# Tuning a helical minibinder against an SRPBCC domain protein

The starting design was a 79-residue, three-helix minibinder that laid its first helix across an SRPBCC domain-containing protein from Bacteroidota. All structures here were computed, and every binding verdict is a prediction drawn from a modeled interface, with nothing measured.

Target sequence: MKEQYELEFVLPVSPKLLYQLISTEEGLSKWFADRVNIQKDNLTFVWSKENFEAKILAQKECKFFKYAWLEDIESNNNYFVEFSISSNQNDNSTILKITDFTDPHERNENIMLWNSNIDQLKRAMGING

Starting binder: MEIDEDELARKRKRILLYMYRIIQLIIRRDLKKLSLSALYSRLVTRMRRVEKRHNFSGISDDEIRIMVSRVLRRAEARQ

Modelled complex:
Amino acid sequence: MKEQYELEFVLPVSPKLLYQLISTEEGLSKWFADRVNIQKDNLTFVWSKENFEAKILAQKECKFFKYAWLEDIESNNNYFVEFSISSNQNDNSTILKITDFTDPHERNENIMLWNSNIDQLKRAMGING
Amino acid sequence: MEIDEDELARKRKRILLYMYRIIQLIIRRDLKKLSLSALYSRLVTRMRRVEKRHNFSGISDDEIRIMVSRVLRRAEARQ
């Protein structure tokens, strides 16, 4: 019984660069997992020697990338992760919105995990210098 | 009380994913701040809390130490 939550991050990069980082094997491997393999709509995320399987539910270039863990699909749950991209009209920055699901008692820890992932994403963009 | 083997395997997989993400977080935060012994002890303690919260006990101390060692080796190789 998980609840949906959303995080937003303002990033000084183009939507095209951001989309490449959130939607490709090379991109996701730079910040989210140790390695990512994509075959059709099948995603394999690798941490160390462990494989974690997911399925791409939908994507649209420079707009969003949405996937679900195989275990959630097999349990007939509608949980997913979505990365969506929009523009900040005021300063040409890009907004990354992350939609995810969490048990309520783990919400703060999952937010900390996403913040850590976004720090790695910023490094992949060269923002951390 | 019957436990579906497929359901147990799915639960184990969810917990392993969560554990690896937490191990990565803590190592990134604390690797330069703690001795290796203190870091291992903190991670083992944290993983036991994860198991208790999820009412799960299928991951041995040796498995946790292997998980931690794998993440540490990768973090050191990046330096």
């Amino acid at each position: 019984m998980k609840e949906q939550y959303e995080l937003e991050f303002v990033l000084p990069v183009s939507p095209k660069l951001l989309y490449q980082l959130i939607s490709t094997e090379e991109g996701l491997s730079k910040w989210f997992a140790d390695r990512v393999n994509i075959q059709k709509d099948n995603l394999t995320f690798v941490w160390s020697k462990e494989n974690f399987e997911a399925k791409i539910l939908a994507q649209k270039e420079c707009k969003f990338f949405k996937y679900a863990w195989l275990e959630d699909i097999e349990s007939n749950n509608n949980y997913f992760v979505e990365f969506s991209i929009s523009s900040n009209q005021n300063d040409n920055s890009t907004i990354l919105k992350i939609t995810d699901f969490t048990d309520p008692h783990e919400r703060n820890e999952n937010i900390m995990l996403w913040n850590s992932n976004i720090d790695q994403l910023k490094r992949a963009m060269g923002i951390n210098g | 009380m019957e436990i579906d083997e497929d359901e147990l395997a799915r639960k184990r997989k969810r917990i392993l994913l969560y554990m690896y993400r937490i191990i990565q977080l803590i190592i990134r935060r604390d690797l330069k701040k703690l001795s290796l012994s203190a870091l291992y002890s903190r991670l083992v303690t944290r993983m036991r809390r994860v198991e208790k919260r999820h009412n799960f006990s299928g991951i041995s101390d040796d498995e946790i130490r292997i998980m931690v060692s794998r993440v540490l080796r990768r973090a050191e190789a990046r330096q």

At one end of binder helix 1, R10, K13 and R14 faced the target's acidic E50, E71, D72 and E74. In the middle, binder L16, L17, Y20 and R21 covered an aromatic patch formed by target W47, F52 and W69. Binder Y18, I22, L25 and R28 ran along the target helix bearing E109, L113 and Q120. Helices 2 and 3 added peripheral contacts, including salt bridges from R46 to target E109 and from R74 to target D34.

Each mutant was built on the best design so far, the incumbent, and compared with it. All changes were made in the binder.

## Mutant 1: V50A

The predicted verdict on V50A was strongly detrimental. V50, in helix 2, had no stable contact with the target, yet with alanine there the binder could no longer be placed with confidence. Lost contacts cannot explain that. Possibly the valine supported packing between the binder's own helices, which the smaller alanine would do poorly. The starting design stayed the incumbent.

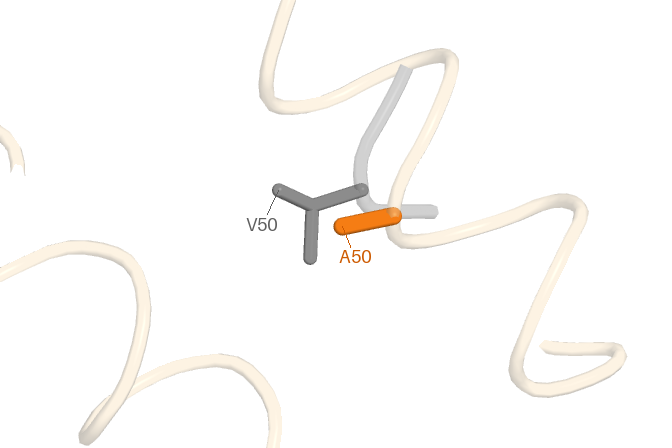
V50A laid onto the earlier pose, with the old side chain gray and the new one orange; target residues, blue in close-ups, are too distant to appear. Dashes in these pictures mark polar contacts in a single prediction; some don't hold up in repeat predictions, and the text doesn't count them.

## Mutant 2: R10G+L16K+R46Y

R10G+L16K+R46Y was expected to weaken binding greatly. R10 had rested against target E71 and E74 and hydrogen-bonded to S75, whereas glycine only grazed E71. K16 traded leucine's contact with target F52 for a salt bridge to E50, and Y46 replaced the salt bridge to target E109 with a hydrogen bond. Binder Y18 also lost its hold on E109.

Glycine removes a charged side chain and tends to destabilize helices, making R10G a plausible culprit, though this mutant could not separate the changes. None was kept.

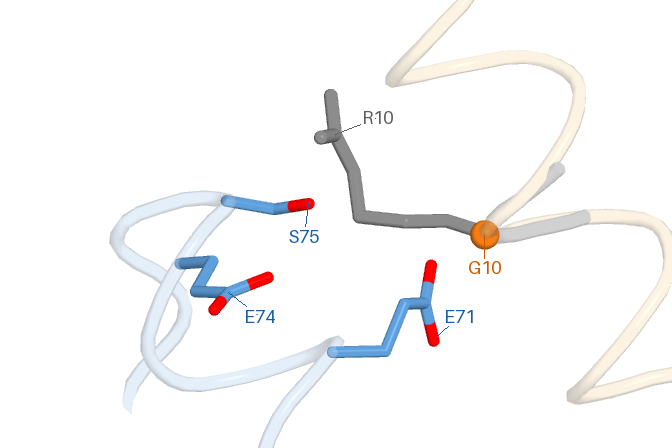
R10G with target E71, E74 and S75.

## Mutant 3: L17Q+I22V+R78G

With L17Q+I22V+R78G, engagement with the target was predicted to be badly impaired. Q17 still reached target F52 and W69 but lost W47. V22 only brushed target E109, where isoleucine had lain against both E109 and L113. Glycine removed the faint contacts of R78 in helix 3.

Binder Y20 and Q24 lost touch with W47 as well. A polar amide on the aromatic patch and a shorter side chain at 22 may together have loosened helix 1. The incumbent stood.

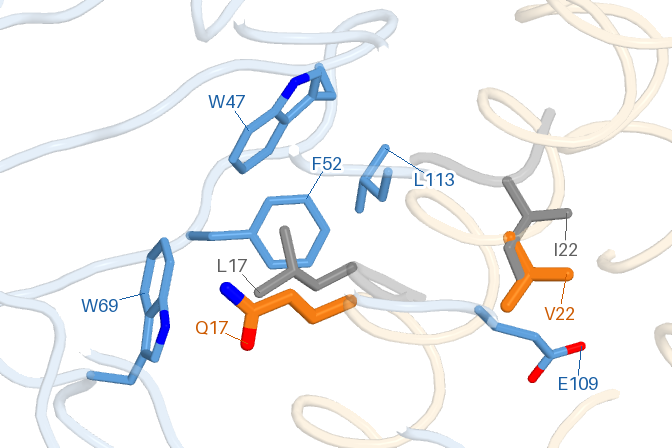
L17Q and I22V with target W47, F52, W69, E109 and L113.

## Mutant 4: L16K

Between the incumbent and the L16K mutant, the better predicted binder was the mutant, by a wide margin. Leucine had only leaned on target F52. Lysine kept that contact and added a salt bridge to target E50, which binder K13 gave up. Binder Y20 gained a hydrogen bond to E50, and R21 reached target F32.

Lysine probably suited this boundary because its hydrocarbon stem can cover a ring while its charged tip meets a carboxylate. L16K became the incumbent, and it looked an unlikely cause of mutant 2's decline.

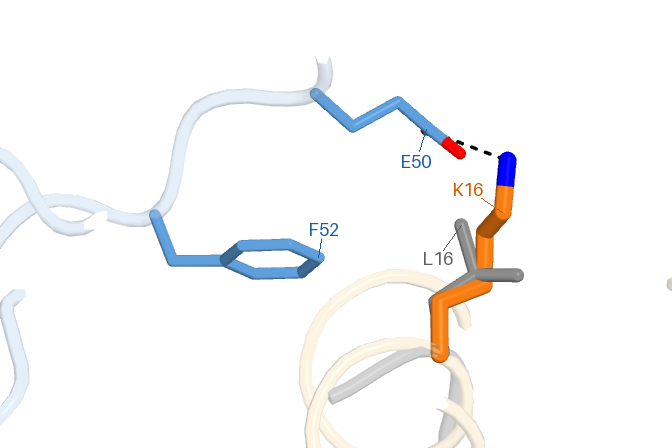
L16K with target E50 and F52.

## Mutant 5: R28Y+V71S+R78K

Taking the incumbent as baseline, R28Y+V71S+R78K raised predicted affinity. Late in helix 1, R28 had been touching target Q120, and tyrosine spread across D119, Q120 and R123. In helix 3, S71 hydrogen-bonded to target S48, which valine had hardly reached. K78 made no lasting contact, giving up arginine's light touch on target D34.

A neutral ring may sit more comfortably than arginine near target R123, and a small hydroxyl is a natural partner for S48, but neither change was isolated. All three were carried into the new incumbent.

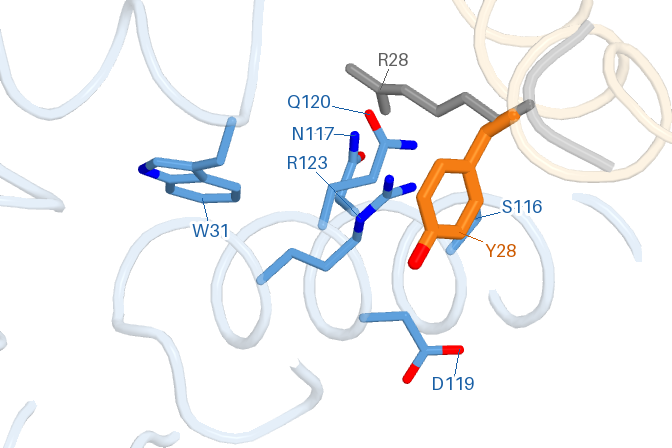
R28Y with target W31, S116, N117, D119, Q120 and R123.

## Mutant 6: R46Y

For R46Y, the computed verdict was inconsequential. Arginine's salt bridge to target E109 gave way to a tyrosine that hydrogen-bonded to the glutamate and lay against it, apparently an even trade. Although the background had changed, this further pointed to R10G, or the combination, as mutant 2's problem. R46 was retained.

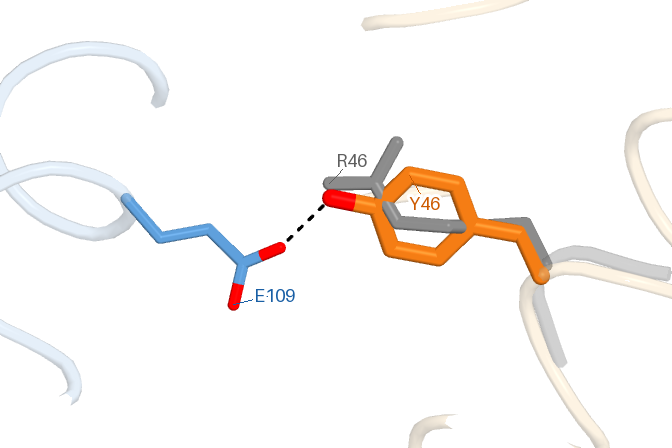
R46Y with target E109.

## Mutant 7: S71L

S71L was expected to weaken binding. Leucine settled against target W47 and S48 but could not make serine's hydrogen bond to S48. Farther away, binder R10 lost its contacts with target E74 and S75, despite gains by R14 and Y28. The extra bulk may have nudged the binder out of position, suggesting that this site preferred a small polar group. S71 stayed.

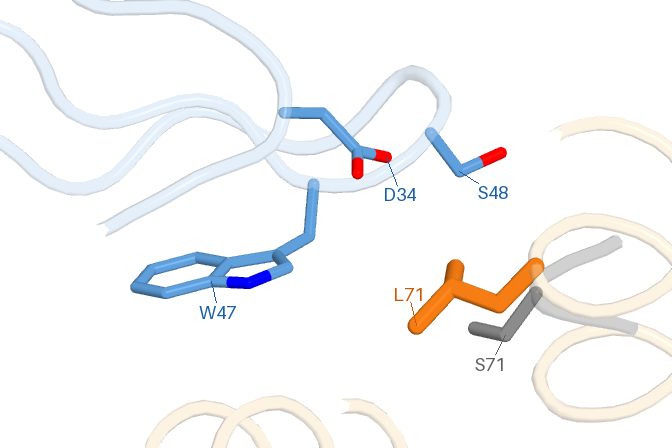
S71L with target D34, W47 and S48.

## Mutant 8: Q24K

If the binder took on Q24K, its engagement would likely be preserved. Glutamine had hydrogen-bonded to target W47, Q120 and the backbone of W31. Lysine kept only the bond to Q120 but lay against target F32, which may have compensated. The incumbent kept Q24.

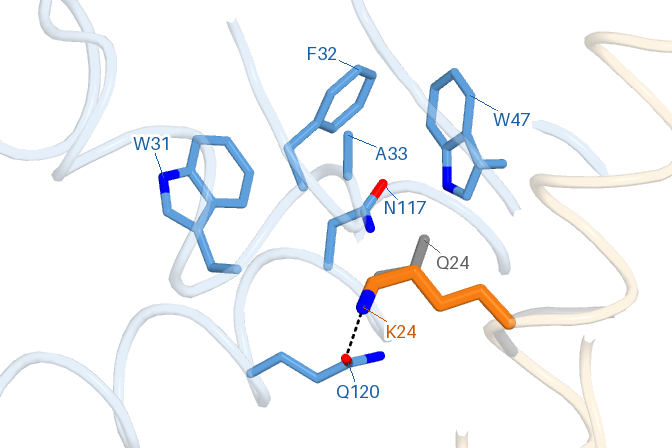
Q24K with target W31, F32, A33, W47, N117 and Q120.

## Mutant 9: R46K

Of the incumbent and the R46K mutant, neither was the better predicted binder. Lysine reproduced arginine's salt bridge to target E109. Together with R46Y, this suggested that a side chain able to reach E109 and donate a hydrogen bond was enough here. The incumbent was unchanged.

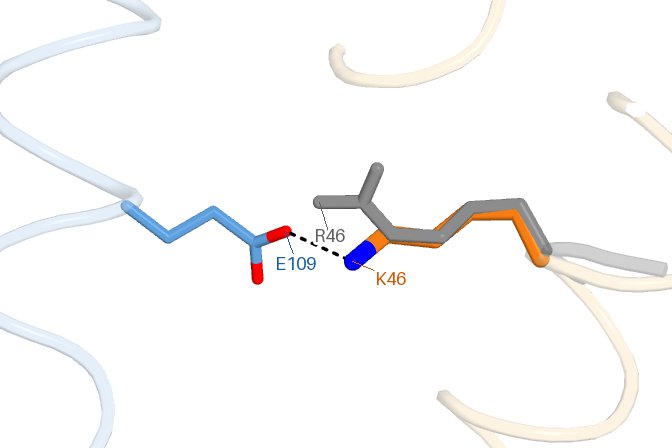
R46K with target E109.

## Mutant 10: L17F+R21M+I22L

Relative to the incumbent, L17F+R21M+I22L sharply lowered predicted affinity. F17 touched the same target aromatics as leucine. R21 had lain against target F32, W47, L113 and W114 and hydrogen-bonded to N117, but methionine kept only W47 and L113. L22 lost target E109 and just skimmed L113.

Arginine's flat, charged tip can both stack against rings and donate hydrogen bonds, so its removal was a reasonable suspect, alongside the altered shapes at 17 and 22. The mutant was dropped.

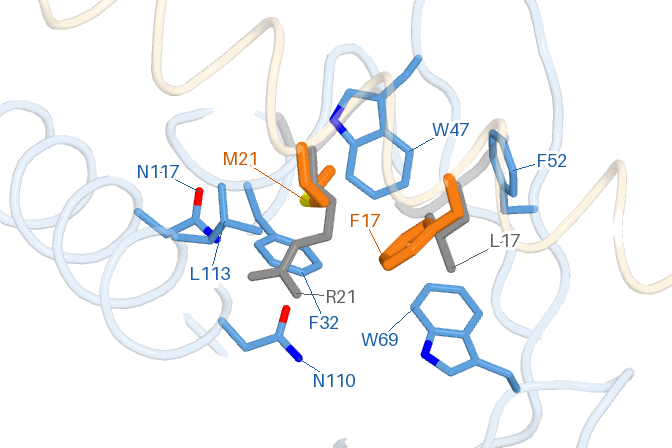
R21M and L17F with target F32, W47, F52, W69, N110, L113 and N117.

## Mutant 11: K13R+R14S+L17F

The modeled verdict on K13R+R14S+L17F was detrimental. R13 formed a salt bridge with target E71 but surrendered lysine's contacts with F52 and the N51 backbone. S14 scarcely reached E71, whereas arginine had engaged its backbone and side chain as well as D72 and S75. F17 again kept leucine's partners.

Binder R10 also let go of target E74 and S75. A weaker grip on the acidic patch was a plausible cause, though phenylalanine's bulk could not be cleared. Nothing was carried forward.

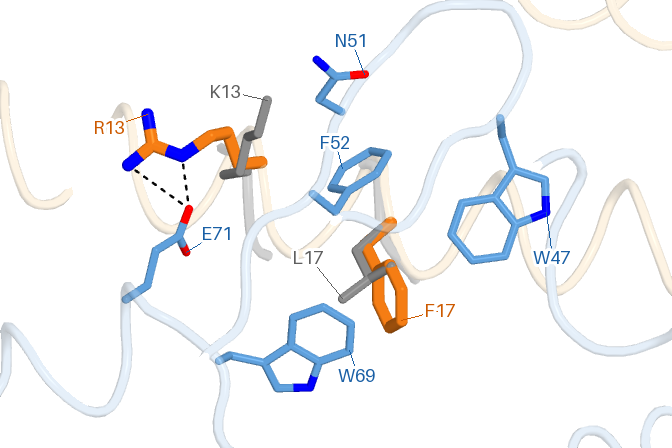
L17F and K13R with target W47, N51, F52, W69 and E71.

## Mutant 12: L17V

L17V was expected to leave binding about where it was. Valine still met target W47, F52 and W69, so a smaller aliphatic group seemed sufficient. Binder R10 lost its salt bridge to target E74, and R14 its hydrogen bonds to S75 and the E71 backbone, with no evident cost. Those individual bonds were therefore weak explanations for other mutants' declines. L17 remained.

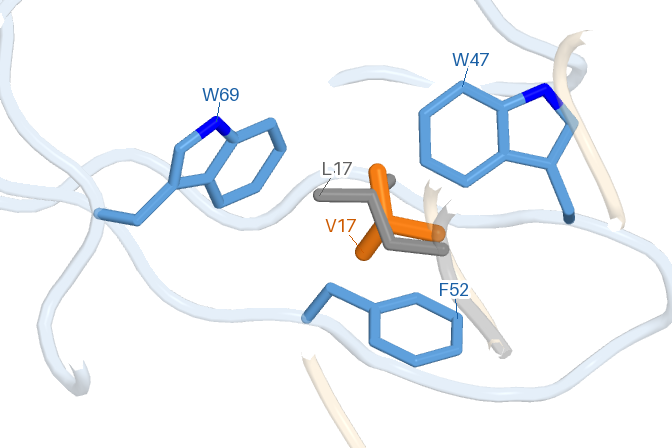
L17V with target W47, F52 and W69.

## Mutant 13: K13E+K16V+I22F

With K13E+K16V+I22F, engagement was predicted to be severely impaired. The binder adopted a different pose, in which neither E13 nor V16 kept a persistent contact. F22 left isoleucine's site by target E109 and L113 and landed on W47, S48, E50 and F52, formerly covered by binder Y20.

Removing two positive charges and adding a negative one near target E50 and E71 probably disfavored the original placement, and the large ring may have encouraged the move. The incumbent held.

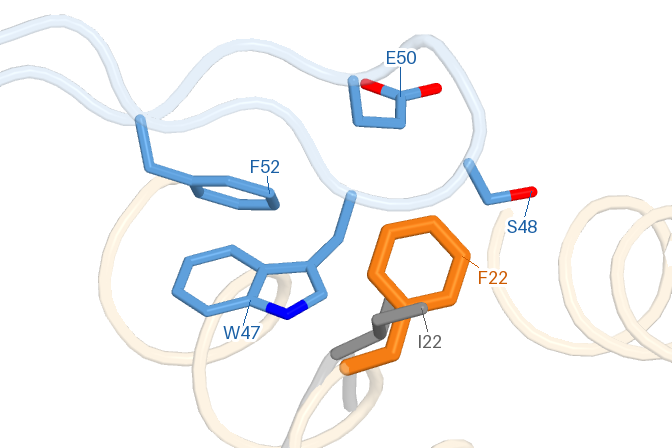
I22F with target W47, S48, E50 and F52, the old binder laid onto the new pose.

## Mutant 14: R21M+R53P+R70E

Of the incumbent and the R21M+R53P+R70E mutant, the incumbent was by far the better predicted binder, and it stayed. M21 again lost target F32, W114 and N117. P53 gave up a salt bridge to target E109 and put a helix-breaking residue in helix 2. E70, like arginine before it, had only marginal contact with target S48 and K49. Suspicion of R21M grew, but the proline could also have done much of the damage.

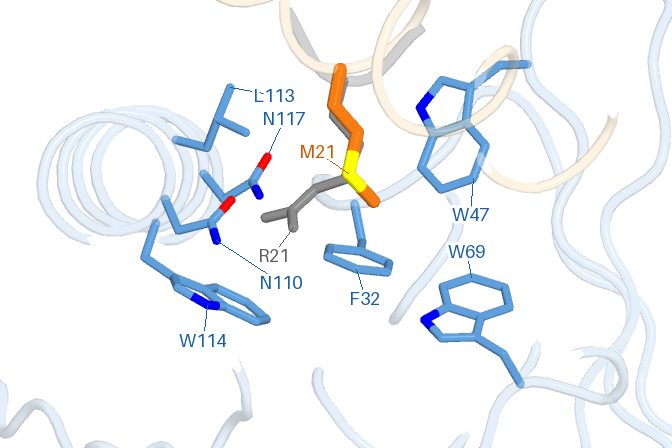
R21M with target F32, W47, W69, N110, L113, W114 and N117.

## Mutant 15: E7Q+Y20D+Y28Q

Against the incumbent, E7Q+Y20D+Y28Q lowered predicted affinity steeply, and the pose shifted. Q7 exchanged a hydrogen bond to target S75 for contact with E74. Y20 had covered target W47, S48, E50 and F52 and hydrogen-bonded to E50, while Y28 had covered D119, Q120 and R123. Neither replacement held on to the target.

Losing both rings likely removed much of the buried surface, and aspartate may also have been repelled by E50. These changes were discarded.

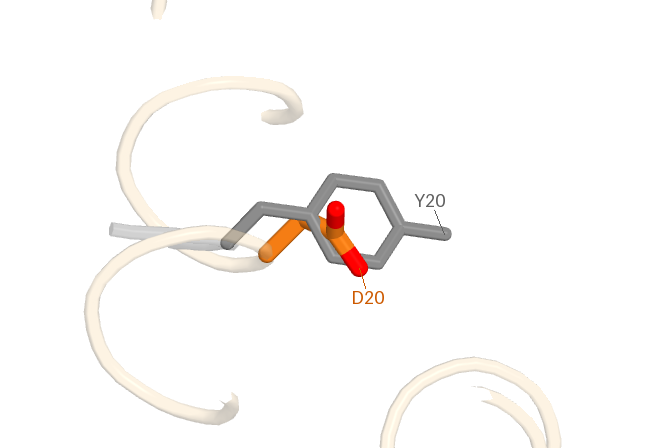
Y20D, the old binder laid onto the new pose, with no target residue near enough to draw.

## Mutant 16: R14K+R21G+R53Y

The prediction for R14K+R21G+R53Y was strongly detrimental. K14 kept contact with target E71 and the salt bridge to D72, but lost arginine's hydrogen bonds. G21 retained only a trace of contact with target L113, and Y53 lost the salt bridge to E109. Binder Y18 and I22 also slipped off E109 and L113, respectively. Emptying the central position 21 seemed the likeliest cause, although it was never changed alone. The incumbent was kept.

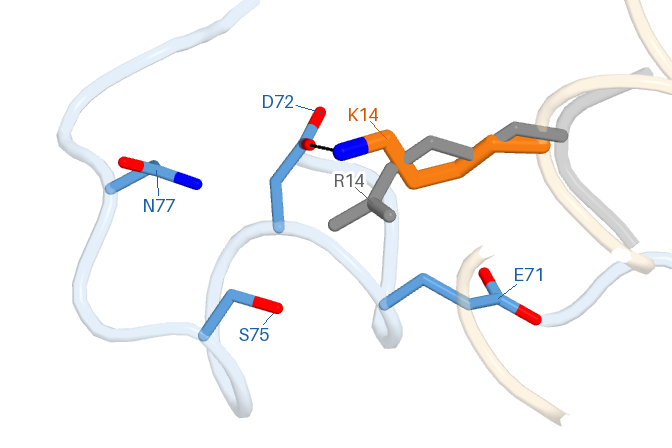
R14K with target E71, D72, S75 and N77.

## The best design and what the target favored

Mutant 5, carrying L16K+R28Y+V71S+R78K relative to the start, was the best overall. It was predicted to bind far better than the starting design, with a confidently modeled interface.

Final binder: MEIDEDELARKRKRIKLYMYRIIQLIIYRDLKKLSLSALYSRLVTRMRRVEKRHNFSGISDDEIRIMVSRSLRRAEAKQ

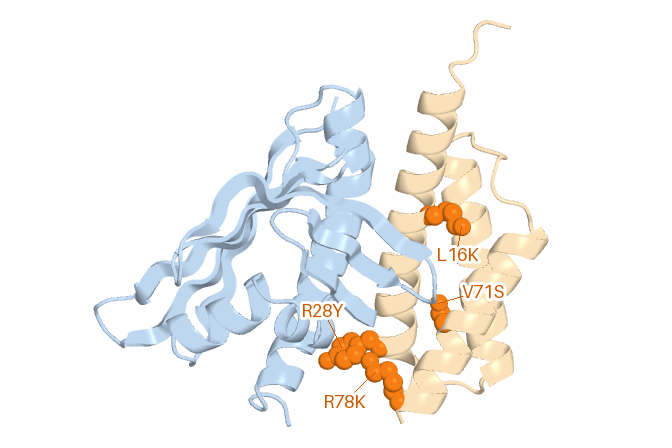
The final complex, target pale blue and binder pale orange, with side chains that differ from the start as orange spheres.

The predictions favored an interface carried by binder helix 1, with long, positive side chains at 10, 13, 14 and 16 facing the target's acidic residues. The clearest evidence was for K16, which spanned target F52 and E50. The aromatic patch suited leucine or valine at 17, tyrosine at 20 and arginine at 21. Along the target helix, the favored design had Y18, I22, L25 and Y28. Support for 20, 21, 22 and 28 came only from combined changes, and 18 and 25 were never varied.

At the edges, the predictions preferred serine over leucine at binder position 71, and accepted glutamine or lysine at 24 and arginine, lysine or tyrosine at 46. They argued against acidic side chains near target E50 and E71, glycine or proline within the helices, stripping away the interface tyrosines or R21, and shrinking V50, which mattered despite making no stable contact with the target.